Designing a minibinder against a Devosia Omp19 domain protein

The target is the alkaline proteinase inhibitor/outer membrane lipoprotein Omp19 domain-containing protein from an unclassified Devosia.

Target sequence: MRALLLALAITTTFSGATTAQNGAANFVGSWQANGGGAGTCTIELGNSNGLFGLTASSRLCLGRLGFLNGWKVETNGVSLLGLNGEVIGSFAVNGGELHGHMDDGTAISLAPASGQNLVSTRSGDCIHNPDHGYCADPGEVALPTTFPITAKALHPLAIRQRPTAQSTSLGTIPDGQCFIIEGCTDTSEGAKCHIPEGTGIPSGWVSKHFTQDGTWFVGFQNFC

Starting binder: NDDDDDEFRRRLRRPFRRKRRQLIADYRELEDADDDDSEEGRELRREILRQIDDLLRMYRRVFN

Structure prediction before any mutation:
Amino acid sequence: MRALLLALAITTTFSGATTAQNGAANFVGSWQANGGGAGTCTIELGNSNGLFGLTASSRLCLGRLGFLNGWKVETNGVSLLGLNGEVIGSFAVNGGELHGHMDDGTAISLAPASGQNLVSTRSGDCIHNPDHGYCADPGEVALPTTFPITAKALHPLAIRQRPTAQSTSLGTIPDGQCFIIEGCTDTSEGAKCHIPEGTGIPSGWVSKHFTQDGTWFVGFQNFC
Amino acid sequence: NDDDDDEFRRRLRRPFRRKRRQLIADYRELEDADDDDSEEGRELRREILRQIDDLLRMYRRVFN
Repeated sequence: MRALLLALAITTTFSGATTAQNGAANFVGSWQANGGGAGTCTIELGNSNGLFGLTASSRLCLGRLGFLNGWKVETNGVSLLGLNGEVIGSFAVNGGELHGHMDDGTAISLAPASGQNLVSTRSGDCIHNPDHGYCADPGEVALPTTFPITAKALHPLAIRQRPTAQSTSLGTIPDGQCFIIEGCTDTSEGAKCHIPEGTGIPSGWVSKHFTQDGTWFVGFQNFC
Repeated sequence: NDDDDDEFRRRLRRPFRRKRRQLIADYRELEDADDDDSEEGRELRREILRQIDDLLRMYRRVFN
């Protein structure tokens, strides 16, 4: 038991002290939990680092959900963590809610109660992160306030000759690759940012914000 | 090292103590709200007591 707990704490420490998990702000807040003979209760998903992930709590929840202590973002939803950092439930986004089950097989749905951004399903209601498909964190959406900075692509990014999507492509930055930007300008097609000469990547314009099929996306985060 | 292990164990105990305090407070709140001593109220309080017992068992497995 002690070795397992130390291993879990080491894992949490390895995850880094600055773990604002990508997309976490979309899930922060109160959720109405329903299902599985567990009764009806409210859980809180926090945005503060705890021992095993982000903080979470529950009150008057039956079964395994009564021991909720933490949570983390997953590719298509969230995992709920118990008092020892163990995964006690796994949930996927479905129709503005989270649906899943606890580790004992109990089916649970989580409906937004306050603070969540999952309620919006309409194109244009938010700027989306293209990696996970949910609304981007405010820090991902915001333009850098100083330059130069090293950014990280969240999607394959075309480098354009002019700050417009219709201009000649000079190359592509792979998803996840870091690159330097020296300034940004607002356009009717979203903000566009310039890569300086001499960095080993073609100098040109990349989209901080872009649309695809009527949905707005963020192209990169402001740090690498 | 022993100092880091002691700090980690103190941090790990904190969620357990917080949950225990919350469960005890929940029990008292439900007891105060159930003037009629209803079957529903009794059943919910029994569930809280079971969760306190489960919490104690988890604590002993982790720390003893």

All structures and changes in binding described here are computed predictions, not laboratory measurements.

1. Q: The starting binder is the first parent sequence. Its F16, on helix 1, rests against target L83. What does F16→D do? A: The variant ranks far worse and cannot be placed reliably on the target. A small, charged carboxylate is probably a poor substitute for an aromatic ring beside leucine.

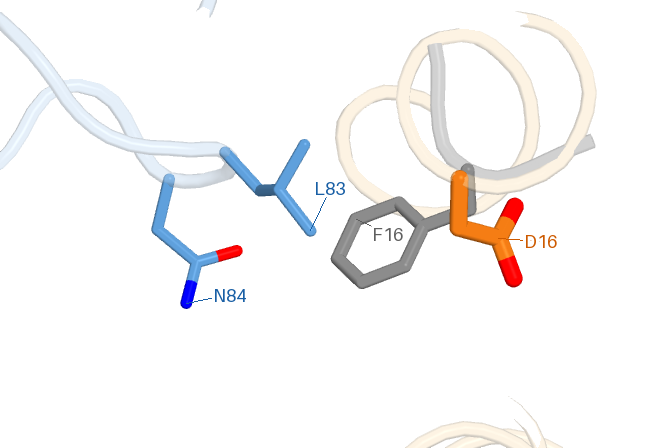
F16→D near target L83 and N84, with the old side chain gray, the new one orange and target residues blue. Dashes in these pictures mark polar contacts in a single prediction; the description keeps to bonds found in a majority of the models.

2. Q: Binder K19, on helix 1, hydrogen-bonds to the backbone of target S58 and G66. How does K19→Q fare? A: It is expected to be a much weaker binder, and its position is uncertain. Glutamine may lack the reach and positive charge that suit lysine to backbone carbonyls.

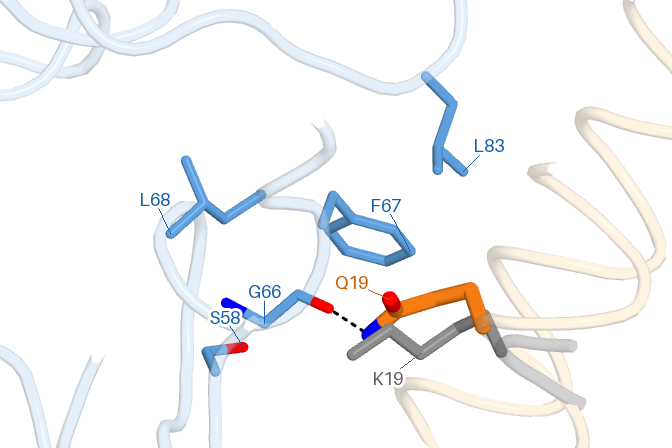
K19→Q beside target S58, G66, F67, L68 and L83.

3. Q: On helix 2, binder E47 lies against target L62. What follows from E47→V? A: It ranks worse. Valine still meets L62, and binder K19 even gains contacts with target S58 and F67, so the contacts do not explain the drop. Valine's low helix propensity might contribute.

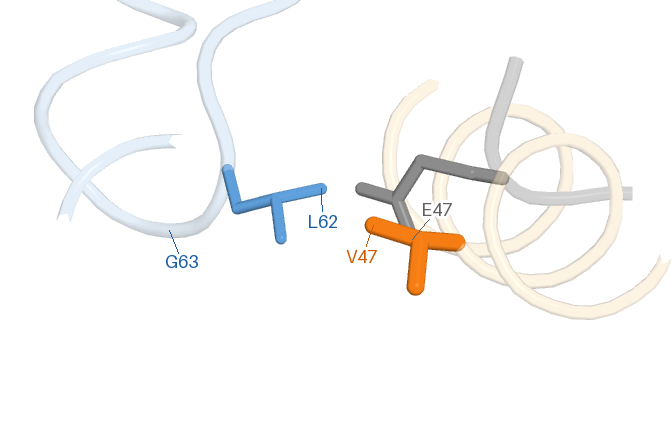
E47→V near target L62 and G63.

4. Q: Binder Q22, on helix 1, leans on target R59, while binder D5 and F63 make no lasting contact. What about D5→L + Q22→W + F63→E? A: The combination badly underperforms in silico, with no dependable binding geometry. Tryptophan could crowd R59, but no single replacement can be blamed.

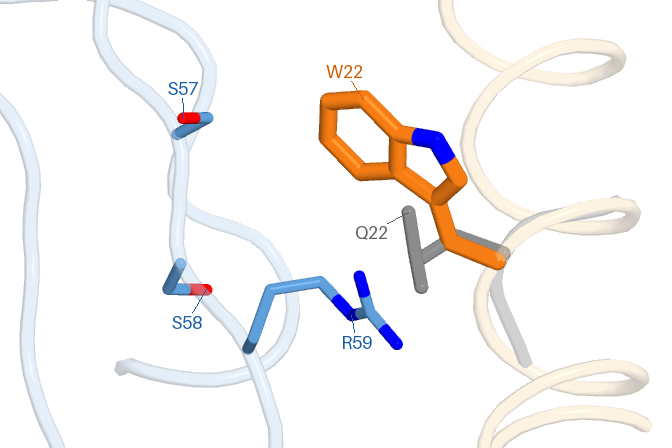
Q22→W beside target S57, S58 and R59.

5. Q: Binder F16 meets target L83, R18 grazes target N69, and E47 meets target L62. How does F16→D + R18→M + E47→Q compare? A: It ranks far worse, and no clear arrangement emerges. F16→D was very costly alone and could account for this; the other replacements do not rescue it.

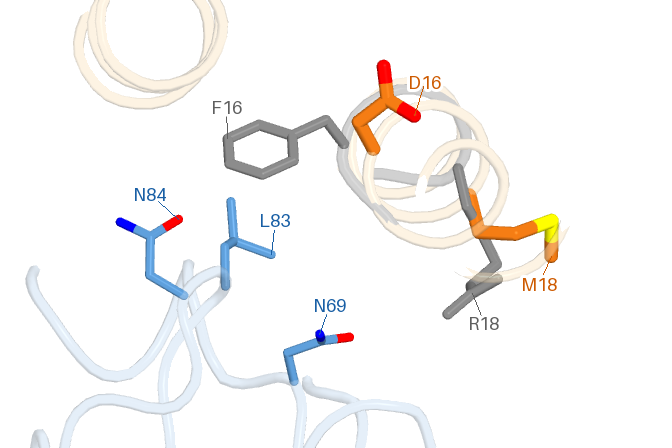
F16→D + R18→M near target N69, L83 and N84.

6. Q: Binder Q51, on helix 2, hydrogen-bonds to the backbone of target C61 and touches target F67. What does Q51→H bring? A: A weaker binder is expected. Its placement is unresolved, though a rigid imidazole ring may fit this spot poorly.

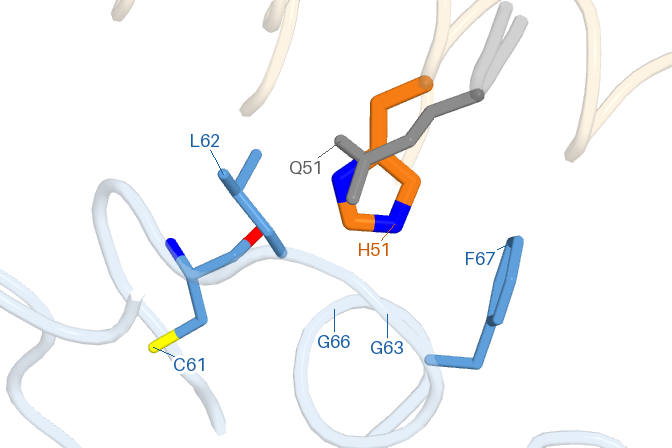
Q51→H among target C61, L62, G63, G66 and F67.

7. Q: Binder F8, on helix 1, contacts target L51. On helix 2, L55 contacts target F67 and R61 has no steady partner. What happens with F8→I + L55→Y + R61→W? A: The design ranks far worse and has no reliable docking. Reshaping both hydrophobic contacts may spoil the fit, but the effects cannot be separated.

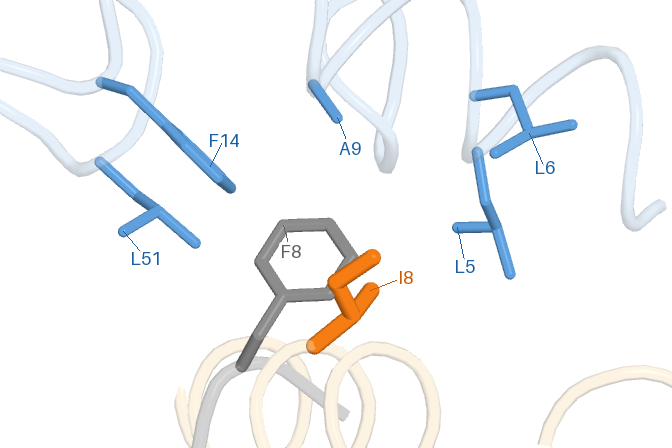
F8→I with target L51, F14 and nearby residues.

8. Q: Binder F16 presents its ring to target L83. How does F16→L, which keeps the position hydrophobic, perform? A: It underperforms in silico by a wide margin, leaving the complex ill defined. Hydrophobicity alone seems insufficient, and the ring's size or flat face probably matters.

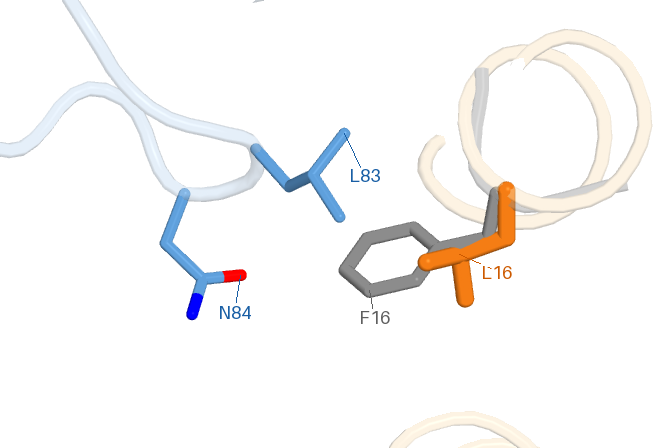
F16→L beside target L83 and N84.

9. Q: Binder R61, near the end of helix 2, makes no persistent target contact. What does R61→N change? A: The ranking is about the same, and the parent sequence stays. Asparagine also finds no partner, which probably explains the indifference.

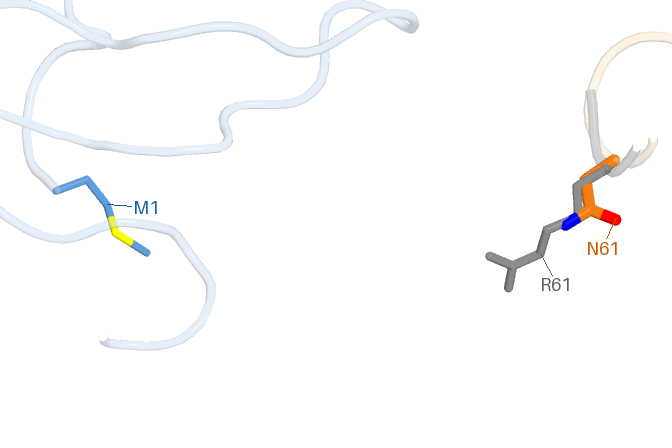
R61→N with target M1.

10. Q: Binder Q51 bridges the backbone of target C61 and the side chain of target F67. What comes of the shorter amide in Q51→N? A: It ranks better and becomes the parent sequence. N51 keeps the F67 contact but loses the hydrogen bond, while binder K19 gains a hydrogen bond to target S58 and packing against G66 and F67. A smaller residue than glutamine or histidine may let the helices settle closer.

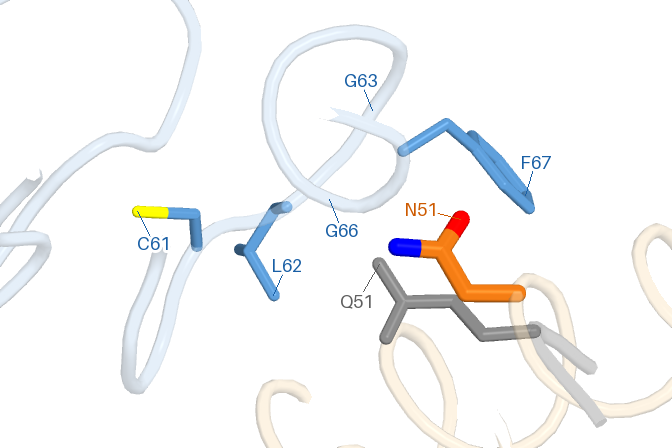
Q51→N among target C61, L62, G63, G66 and F67.

11. Q: Binder A25, on helix 1, only brushes target R59. How does A25→Y compare with the parent sequence, which now carries N51? A: It is expected to be a weaker binder. Tyrosine does lie against R59, so the added contact does not explain the result. It might disturb that arginine's pairing with acidic binder residues.

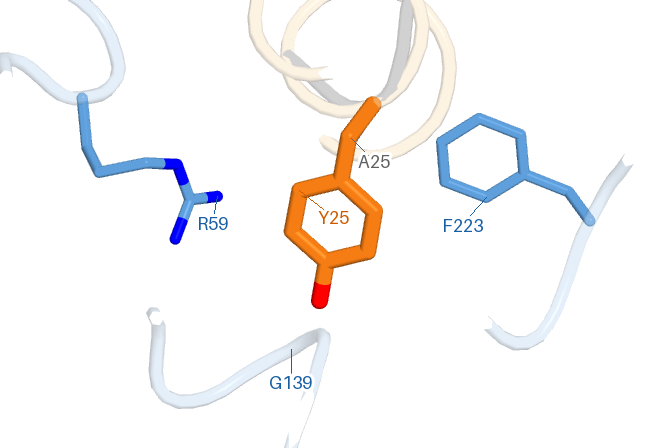
A25→Y near target R59, G139 and F223, with the old binder laid onto the new pose.

12. Q: Binder F16 still sits on target L83. What is the effect of F16→K? A: The variant ranks far worse. Lysine only skims target L83 and N84, suggesting that a flexible, charged chain cannot supply the ring's packing surface.

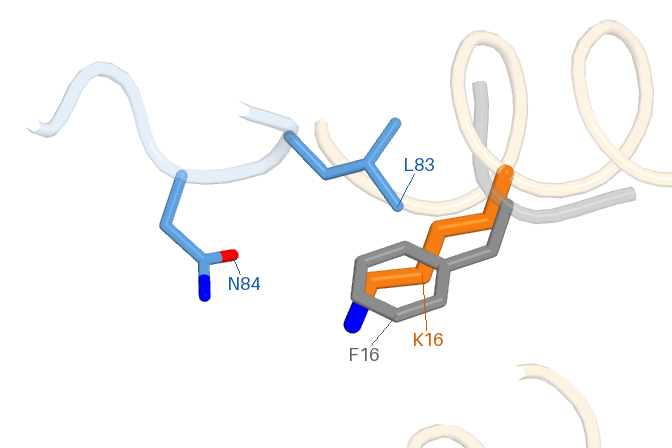
F16→K beside target L83 and N84.

13. Q: Along binder helix 1, F16 contacts target L83, while R18 and L23 lightly touch target N69 and G66, respectively. What does F16→Y + R18→K + L23→V do? A: A much weaker binder is predicted, with no trustworthy placement. Each replacement is chemically conservative, and this trial alone cannot say which is responsible.

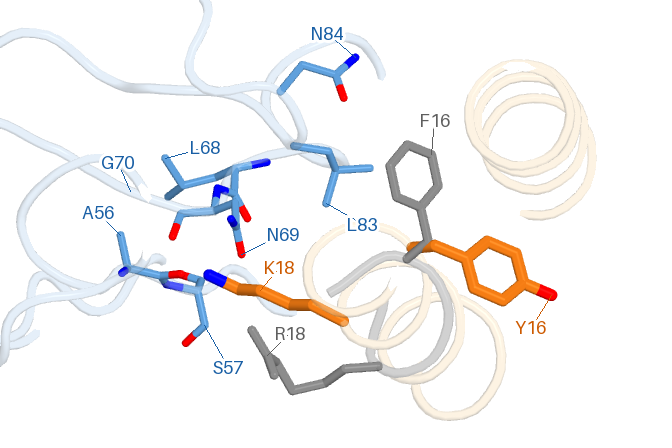
F16→Y + R18→K near target N69, L83 and N84, with the variant laid onto the earlier design's pose.

14. Q: With binder F16 against target L83, what does F16→Y do by itself? A: It far outperforms the parent sequence in silico and is carried forward with N51. Y16 retains the L83 packing and hydrogen-bonds to target N84, and binder R11 picks up contact with target L51. Tyrosine probably suits this mixed patch, offering a ring to the leucine and a hydroxyl to the asparagine. The loss in trial 13 therefore points to R18→K, L23→V or an interaction among the replacements.

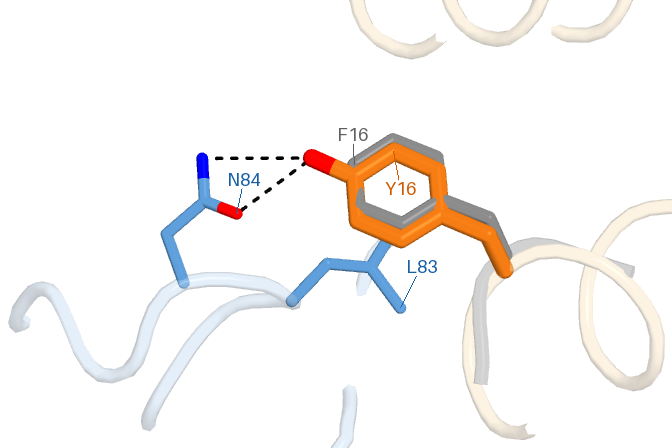
F16→Y beside target L83 and N84.

15. Q: Binder E29, on helix 1, forms a salt bridge with target R59 and touches target L60. How does E29→R rank? A: Far worse, and the binder's location becomes uncertain. Reversing the charge likely turns attraction to R59 into repulsion.

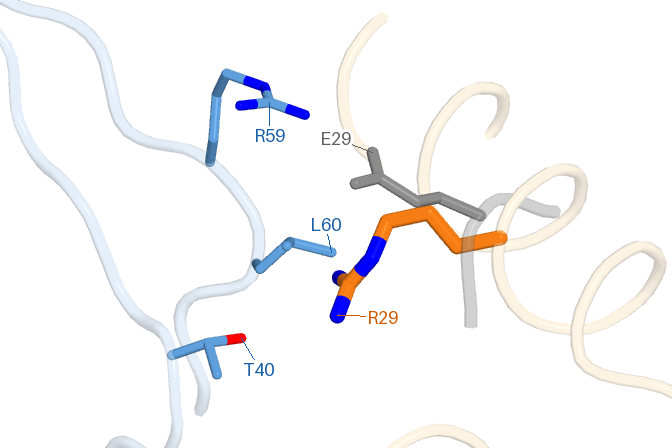
E29→R near target T40, R59 and L60, with the variant laid onto the earlier design's pose.

16. Q: Binder V62, at the end of helix 2, just reaches target N84. What results from V62→F? A: It underperforms in silico. The ring settles against N84 and binder D26 gains a salt bridge with target R59, but binder L12 loses target L51 and binder M58 loses target L83. The added bulk may shift the binder away from useful hydrophobic contacts.

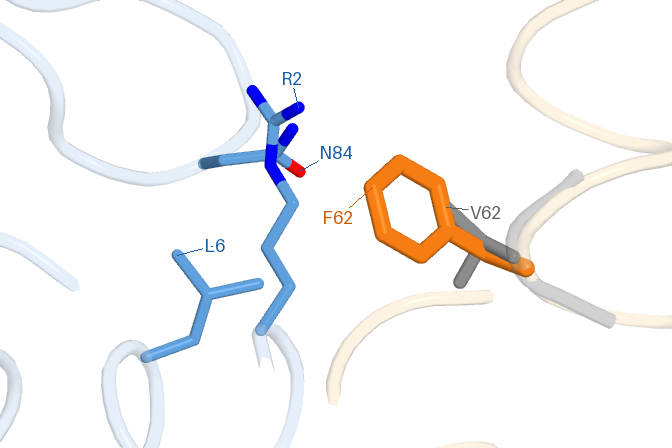
V62→F near target R2, L6 and N84, with the old binder laid onto the new pose.

17. Q: On binder helix 1, P15 grazes target N69 and L83, and L23 grazes target G66. E43, on helix 2, has no steady contact. How does P15→I + L23→F + E43→Y fare? A: It ranks better, and all three replacements are kept. I15 nestles against target L51, N69 and L83, F23 covers target G66 and F67, and Y43 skims target L62. Binder Q22 gains packing and D26 a salt bridge with target R59, and binder N51 hydrogen-bonds to the backbone of target C61, though K19 stops packing against target G66. Fuller hydrophobic contact and removal of a helix-straining proline may both help, but no replacement is tested alone.

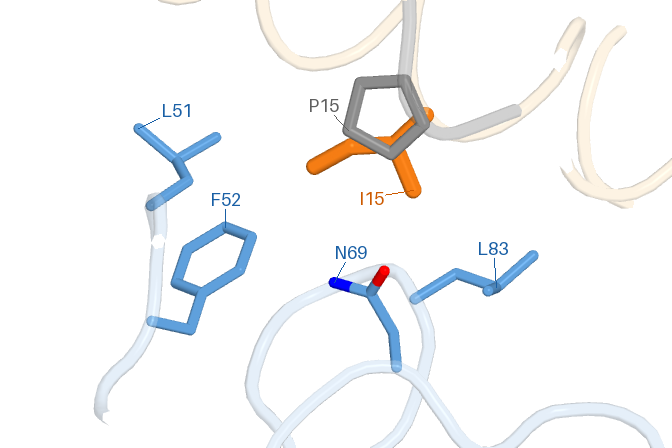
P15→I among target L51, F52, N69 and L83, with the old binder laid onto the new pose.

The best design overall carries P15→I + F16→Y + L23→F + E43→Y + Q51→N. It ranks far better than the starting binder, and its interface is predicted with confidence.

Final binder: NDDDDDEFRRRLRRIYRRKRRQFIADYRELEDADDDDSEEGRYLRREILRNIDDLLRMYRRVFN

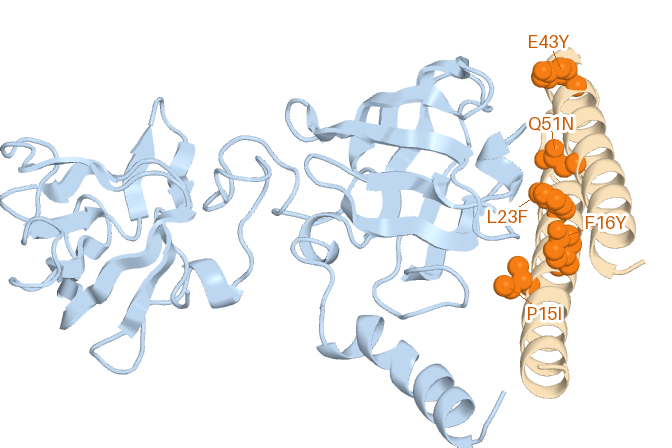
The whole final complex, with the target pale blue, the binder pale orange and side chains that differ from the start as orange spheres.

For this target, the predictions favor an aromatic ring at binder position 16, above all tyrosine, which serves both target L83 and N84. They also favor lysine at 19 for the target backbone around G66, an acid at 29 facing target R59, and a compact asparagine at 51 beside target C61 and F67. Binder D26 also pairs with R59 in the model, though it is never varied.

Hydrophobic side chains carry much of the remaining modelled interface. Binder F8, L12 and I15 gather around target L51, binder F23, L55 and M58 surround target F67, and binder L30 and I48 meet target L60 and L62, respectively. I15 and F23 are supported only as a group with Y43.

The predictions argue against aspartate, lysine or leucine at binder position 16, glutamine at 19, arginine at 29, valine at 47 and histidine at 51. They also disfavor the large rings tried at 25 and 62, which add local contact yet lower the ranking.